# Side-chain changes in a minibinder against DNA polymerase III subunit chi

The target is DNA polymerase III subunit chi from Rhodoferax.

Target sequence: MSTAAFHFNVDNRLHYTCRLVRKAVAAGNRLVVTGSQDTLAQLDRDLWALSATEFLPHCHSSDPAPLAHRSLVLLCESLDGVAVRDVLINLAESVPQGAQEFERVIEVVTVDPLERSQARLRWKHYTQAGLKLVQHDLGHGAAS

Starting binder sequence: NNLTKGEKEENEREKRIILRIFKRIAEKYESKELADYLVERLSKLKINPKELAKKAAKIIDFIKLLQ

Predicted structure:
């Protein structure tokens, strides 16, 4: 059964996402991250800079094919043509088409009221799509 | 960062040498296109030459696994 896990009350969405990506790669999970072009460009920069000495294998769907085929992390604006169905982190405002096919979907929601209201709509979407909803409340600004 | 102008210039020269070596190794295992892409990404990082050499070595390890 597919799950949609919502991580609420995150202080910084992209910083928290970098930590999730690092953990997923260390666990050997294949991971897709969806979002706007601007969001993914900033995440790409953050991932390259995350550690001065380590390399976190990741690519954008437009990057050279050998890198894209071997990276554990794929950044893309759309799930069209994406074969990986293990873990999805959604950073877009809406649920991307095909998200229900993933074993695990992860949503990252800050304390911002607009983001919270948009997240409630995505929660409803996942519920209607038959995913099991899981909630992780980070409370008290736990984006350590 | 409290580097002098001369230290910054020396660091940049050392980084260029590291990237040249990295490019030759990467082209041996992969395409010129991938090697050029990785060099560009590495050249934009705000890290010192020792850190760059370590990161480049990790990337070479990854490239070898692509074989």

All structures and binding effects described here are computed predictions, and experiments might show something different.

## 1. K55W and F62H

Together, K55W and F62H greatly reduce predicted binding, so the starting design remains the template. Binder Lys55 hydrogen-bonds to the backbone of target Trp48, Ser51 and Glu54, while binder Phe62 lies against target Phe55, Pro57, Leu67 and Arg70. The variant cannot be placed reliably on the target, and either change could be responsible.

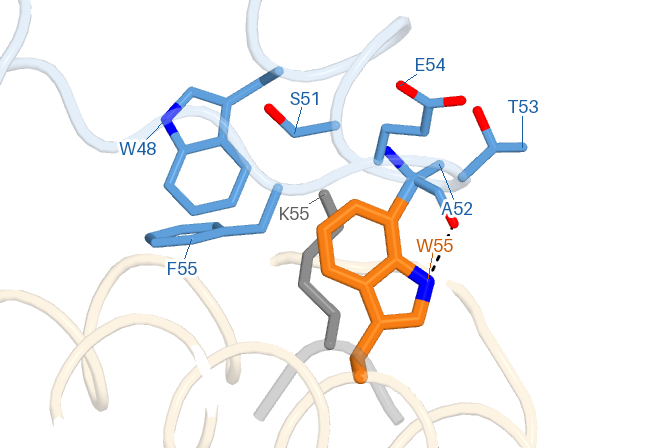
K55W, with the old side chain in gray, the new one in orange, and target Trp48 and Ser51 to Phe55 in blue. Here and below, any dashes link polar atoms that lie close in one sampled model; the description keeps to bonds found in a majority of the models.

## 2. K55Y

The single change K55Y is strongly disfavored by the calculation. No dependable binding mode emerges, probably because a rigid phenol cannot reach the target backbone as lysine's flexible chain and ammonium tip do.

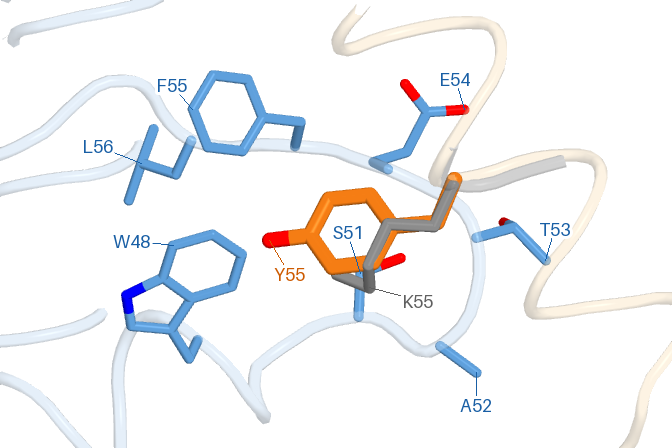
K55Y laid onto the template's pose, beside target Trp48 and Ser51 to Leu56.

## 3. E51Q

With E51Q, predicted binding is improved, and this variant becomes the template. Glutamate and glutamine both rest against target Ala52 and Thr53 from the binder's third helix, so the contacts do not explain the gain. Removing a negative charge near the loop bearing target Glu54 may help.

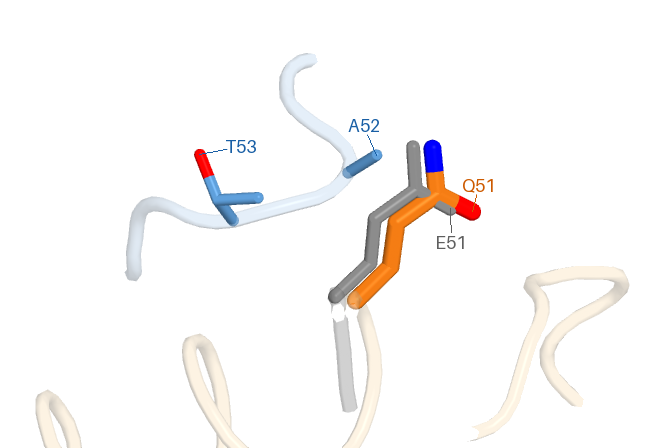
E51Q beside target Ala52 and Thr53.

## 4. R41K and I59V

The calculation favors R41K combined with I59V, and both are carried forward. In the binder's second helix, Lys41 keeps arginine's salt bridge to target Asp44 and its contact with target Trp48. The smaller Val59 still meets target Phe55 but, in this model, no longer reaches Trp48. The gain has no evident source in these contacts and cannot be assigned to either change.

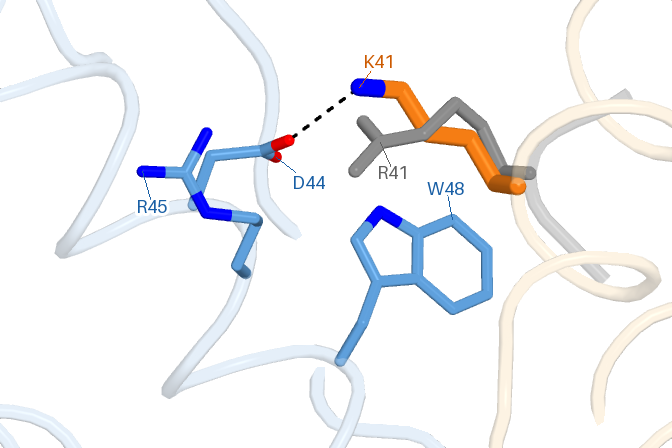
R41K with target Asp44, Arg45 and Trp48.

## 5. K55Y and L65D

Pairing K55Y with L65D sharply reduces predicted binding, and the complex becomes uncertain. Binder Leu65 only grazes target Arg70 in the template. Since K55Y is already damaging alone, the effect of an aspartate near that arginine cannot be judged.

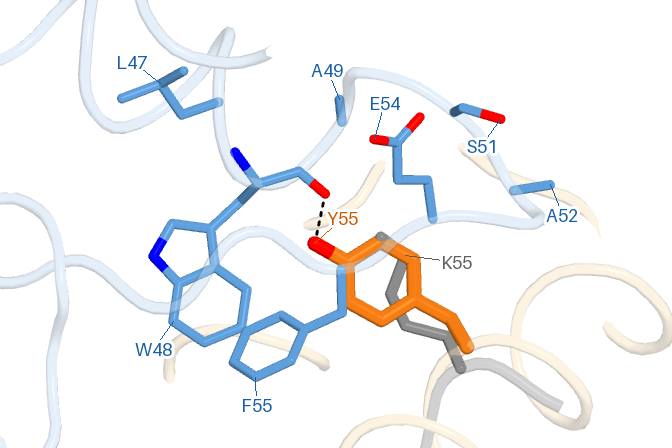
K55Y among target residues including Trp48, Ser51 and Glu54.

## 6. K55I

Predicted binding is much reduced by K55I. The template's lysine lies along target Ala52 and Thr53, but the variant finds no convincing position. Isoleucine offers hydrocarbon without a side-chain hydrogen-bond donor, which suggests that nonpolar contact is insufficient here.

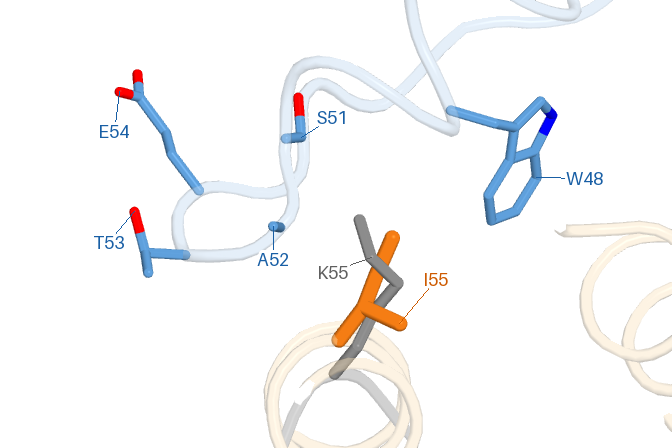
K55I with target Trp48 and Ser51 to Glu54.

## 7. K55R and L66Y

K55R and L66Y are heavily disfavored by the calculation as a pair. Binder Leu66 touches target Pro66 and Arg70, and its backbone hydrogen-bonds to that arginine; the variant's contacts cannot be established. Arg55 preserves the binder's positive charge, but its broad tip may fit the target loop poorly. The tyrosine could also contribute.

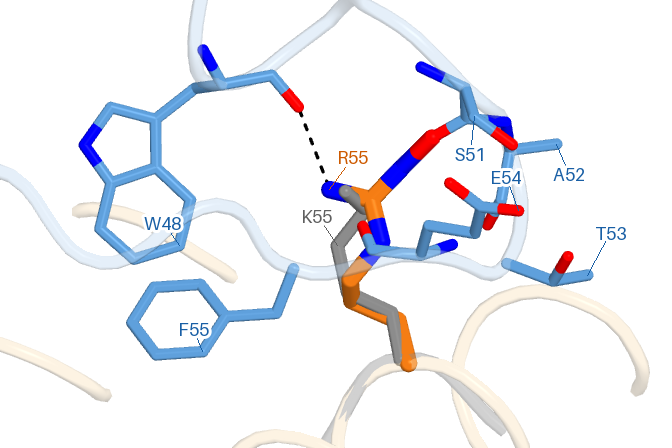
K55R near target Trp48 and Ser51 to Phe55.

## 8. L45F

L45F causes a large reduction in predicted binding. From the loop between the binder's second and third helices, phenylalanine meets target Trp48 and Ala49 just as leucine does. Binder Leu42, however, loses its contact with Trp48, so the larger ring may disturb the neighboring packing.

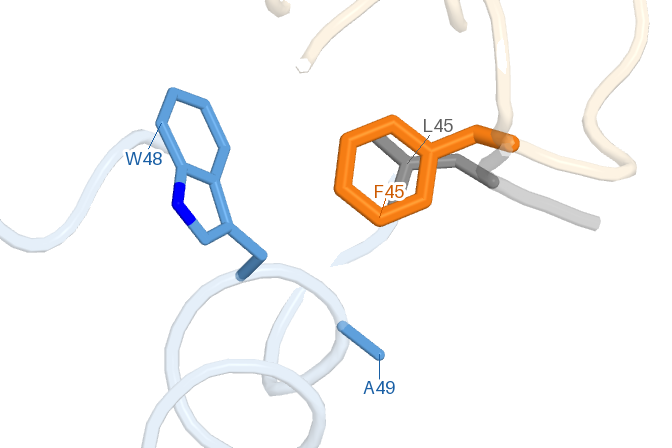
L45F next to target Trp48 and Ala49.

## 9. K41L and V59A

When K41L accompanies V59A, predicted binding is greatly reduced, and no reliable complex results. Leucine cannot form lysine's salt bridge to target Asp44, and alanine offers less surface than valine to target Phe55. Either loss could matter.

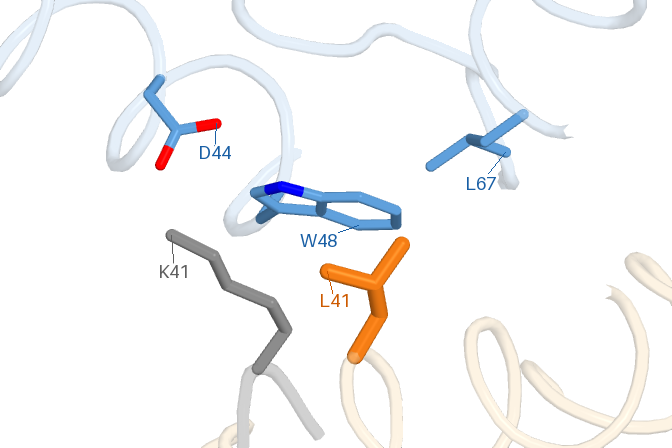
K41L with target Asp44, Trp48 and Leu67.

## 10. L45I and K58L

The calculation strongly disfavors L45I with K58L. Binder Ile45 retains contact with target Trp48 and Ala49. Binder Leu58 spreads over target Thr53, Glu54 and Phe55 but forfeits lysine's salt bridge to Glu54. Meanwhile, binder Ile47 parts from target Ala52, and binder Gln51 and Lys54 from target Thr53. The fit along this target loop appears to loosen, although neither change is tested alone.

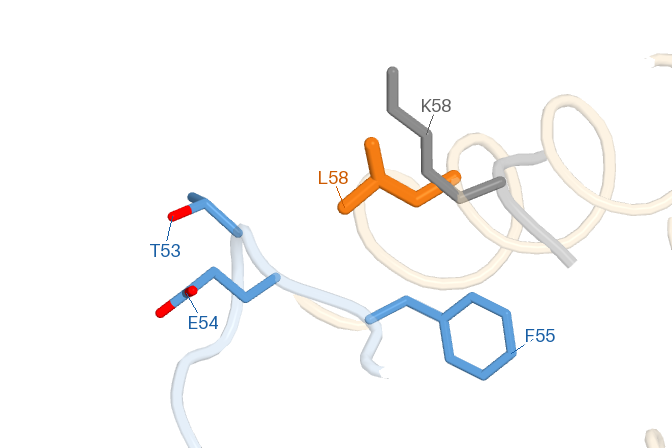
K58L beside target Thr53, Glu54 and Phe55.

## 11. K41E and L45E

Introducing K41E and L45E reduces predicted binding severely and leaves the binder's placement unresolved. Glu41 would face target Asp44 with a like charge in place of a salt bridge, and Glu45 would put a carboxylate where leucine covers target Trp48 and Ala49. Both are plausible penalties.

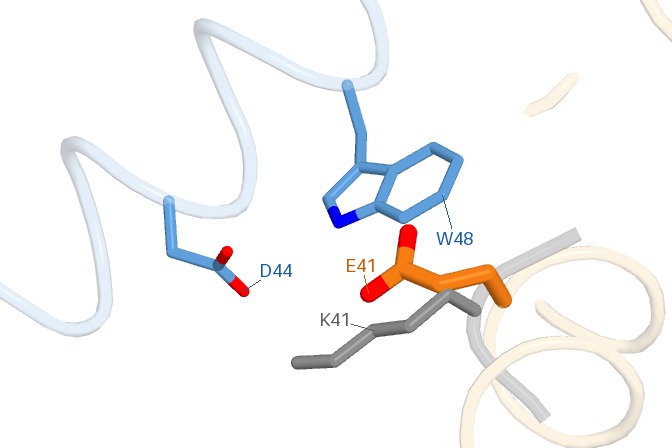
K41E superimposed on the template's pose, with target Asp44 and Trp48.

## 12. L42D

On its own, L42D is strongly disfavored by the calculation. Leu42, in the binder's second helix, sits against target Trp48, whereas the variant yields no trustworthy arrangement. A short, charged aspartate is probably a poor partner for the indole ring and may also weaken the helix.

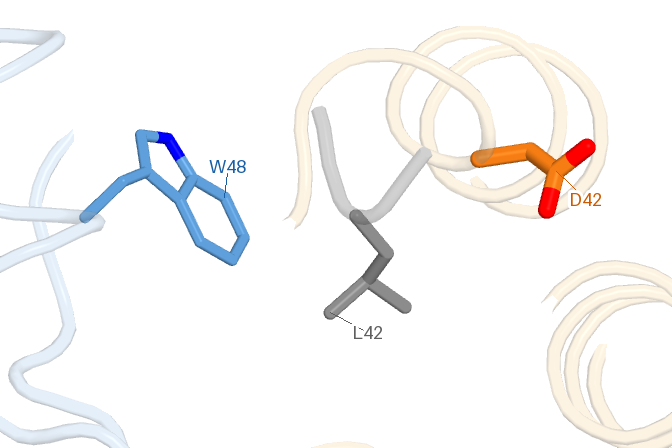
L42D overlaid on the template's pose, next to target Trp48.

## 13. K55Q

Predicted binding is greatly reduced with K55Q, and the binder has no well-defined position. Glutamine can donate hydrogen bonds, but it is neutral and shorter than lysine. Taken with the other replacements, this suggests that the target backbone around Trp48, Ser51 and Glu54 prefers a compact positive group on a long chain.

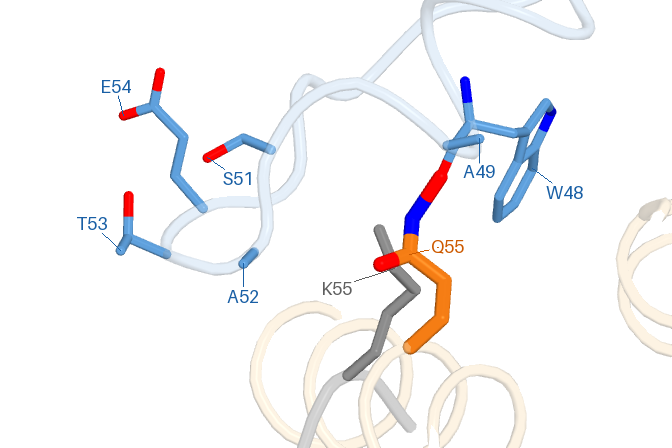
K55Q with target Trp48, Ala49 and Ser51 to Glu54.

## 14. L38F

L38F improves predicted binding and joins E51Q, R41K and I59V in the template. Leucine at this second-helix position reaches only target Trp48, whereas phenylalanine also meets target Phe55 and Leu67. The ring appears to fill this hydrophobic patch more completely. Binder Glu33 also gains contact with target Pro64, and binder Lys55 now lies against target Trp48.

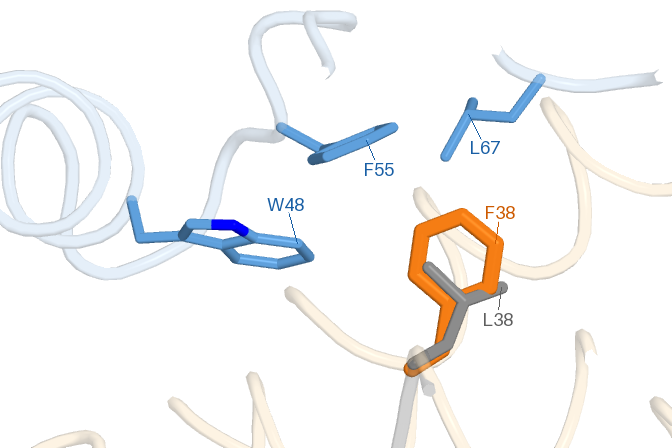
L38F among target Trp48, Phe55 and Leu67.

## 15. L34N and K58R

The combination of L34N and K58R reduces predicted binding and is not retained. Binder Asn34 keeps leucine's contact with target Leu67 but loses target Pro64. Binder Arg58 still touches target Glu54, though without the salt bridge, so charge alone may not secure that pairing. Also lost are the packing of binder Lys55 against target Trp48 and the backbone hydrogen bond from binder Leu66 to target Arg70. The cost of each change cannot be separated.

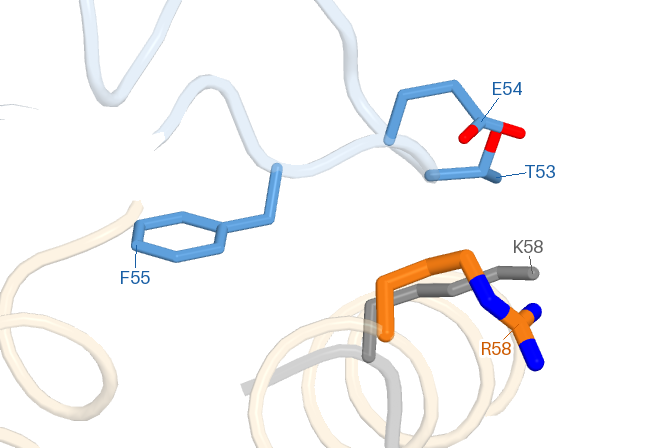
K58R alongside target Thr53, Glu54 and Phe55.

## 16. E30H and L34V

E30H with L34V is favored by the calculation, and both enter the template. In the loop before the binder's second helix, Glu30 hardly reaches target Pro66 and Arg70, whereas histidine settles against Pro66. Binder Val34 keeps target Leu67 and gives up Pro64, as Asn34 does, so that contact seems dispensable at this position.

The third helix adjusts too. Binder Phe62 exchanges target Leu67 for Arg70 and Ser71, binder Leu65 gains contact with Arg70, and binder Leu66 loses its backbone hydrogen bond to it. The benefit may arise from either change or both.

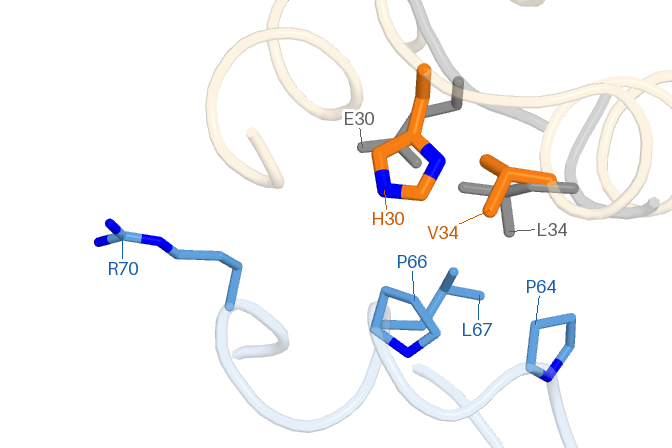
L34V and E30H with target Pro64, Pro66, Leu67 and Arg70.

## 17. L42M

After L42M, predicted binding is essentially unchanged, and the template keeps leucine. Methionine maintains the contact with target Trp48. Set against L42D, this suggests that hydrophobic character matters more here than exact shape.

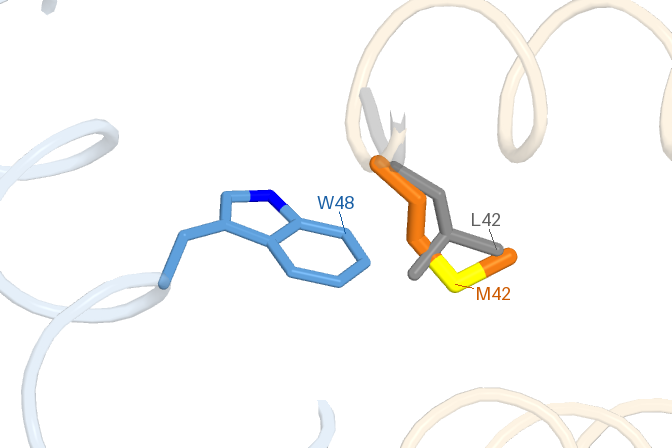
L42M beside target Trp48.

## The final design and the target's preferences

The best design of the series carries E30H, L34V, L38F, R41K, E51Q and I59V. Its predicted binding is greatly improved over the start, and its interface is modelled with confidence.

Final binder sequence: NNLTKGEKEENEREKRIILRIFKRIAEKYHSKEVADYFVEKLSKLKINPKQLAKKAAKVIDFIKLLQ

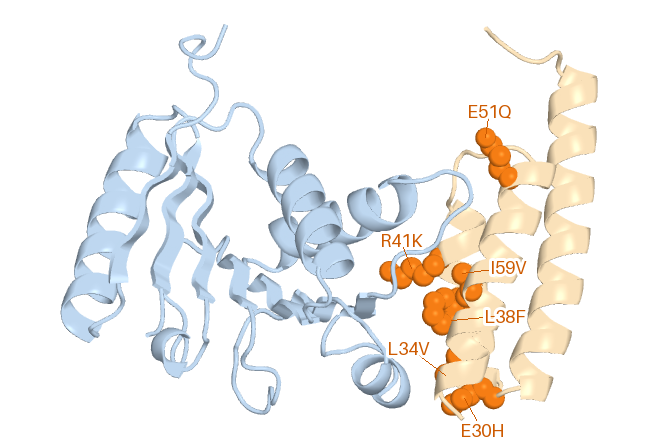
The whole final complex, with the target in pale blue, the binder in pale orange and side chains that differ from the start as orange spheres.

The predictions most consistently favor lysine at binder position 55, hydrogen-bonded to the backbone of target Trp48, Ser51 and Glu54. They also favor lysines at 41 and 58, paired with target Asp44 and Glu54 respectively, although that evidence comes from combined changes. At binder position 51, neutral glutamine is preferred to glutamate.

Around target Trp48 and Phe55, the favored binder surface is hydrophobic: phenylalanine at 38, leucine or methionine at 42, and leucine at 45. Binder Phe62 and Val59 complete it, the valine reaching both target rings in the final model. Further along, binder Tyr37, which is never varied, hydrogen-bonds to target Asp63. Binder His30 and Val34 cover target Pro66 and Leu67, and binder Leu65 and Leu66 meet target Arg70.

The calculations argue against replacing binder Lys55, placing phenylalanine at 45 or putting aspartate at 42. Less directly, they disfavor other acidic side chains facing target Asp44 and Trp48, and changes that sacrifice either salt bridge.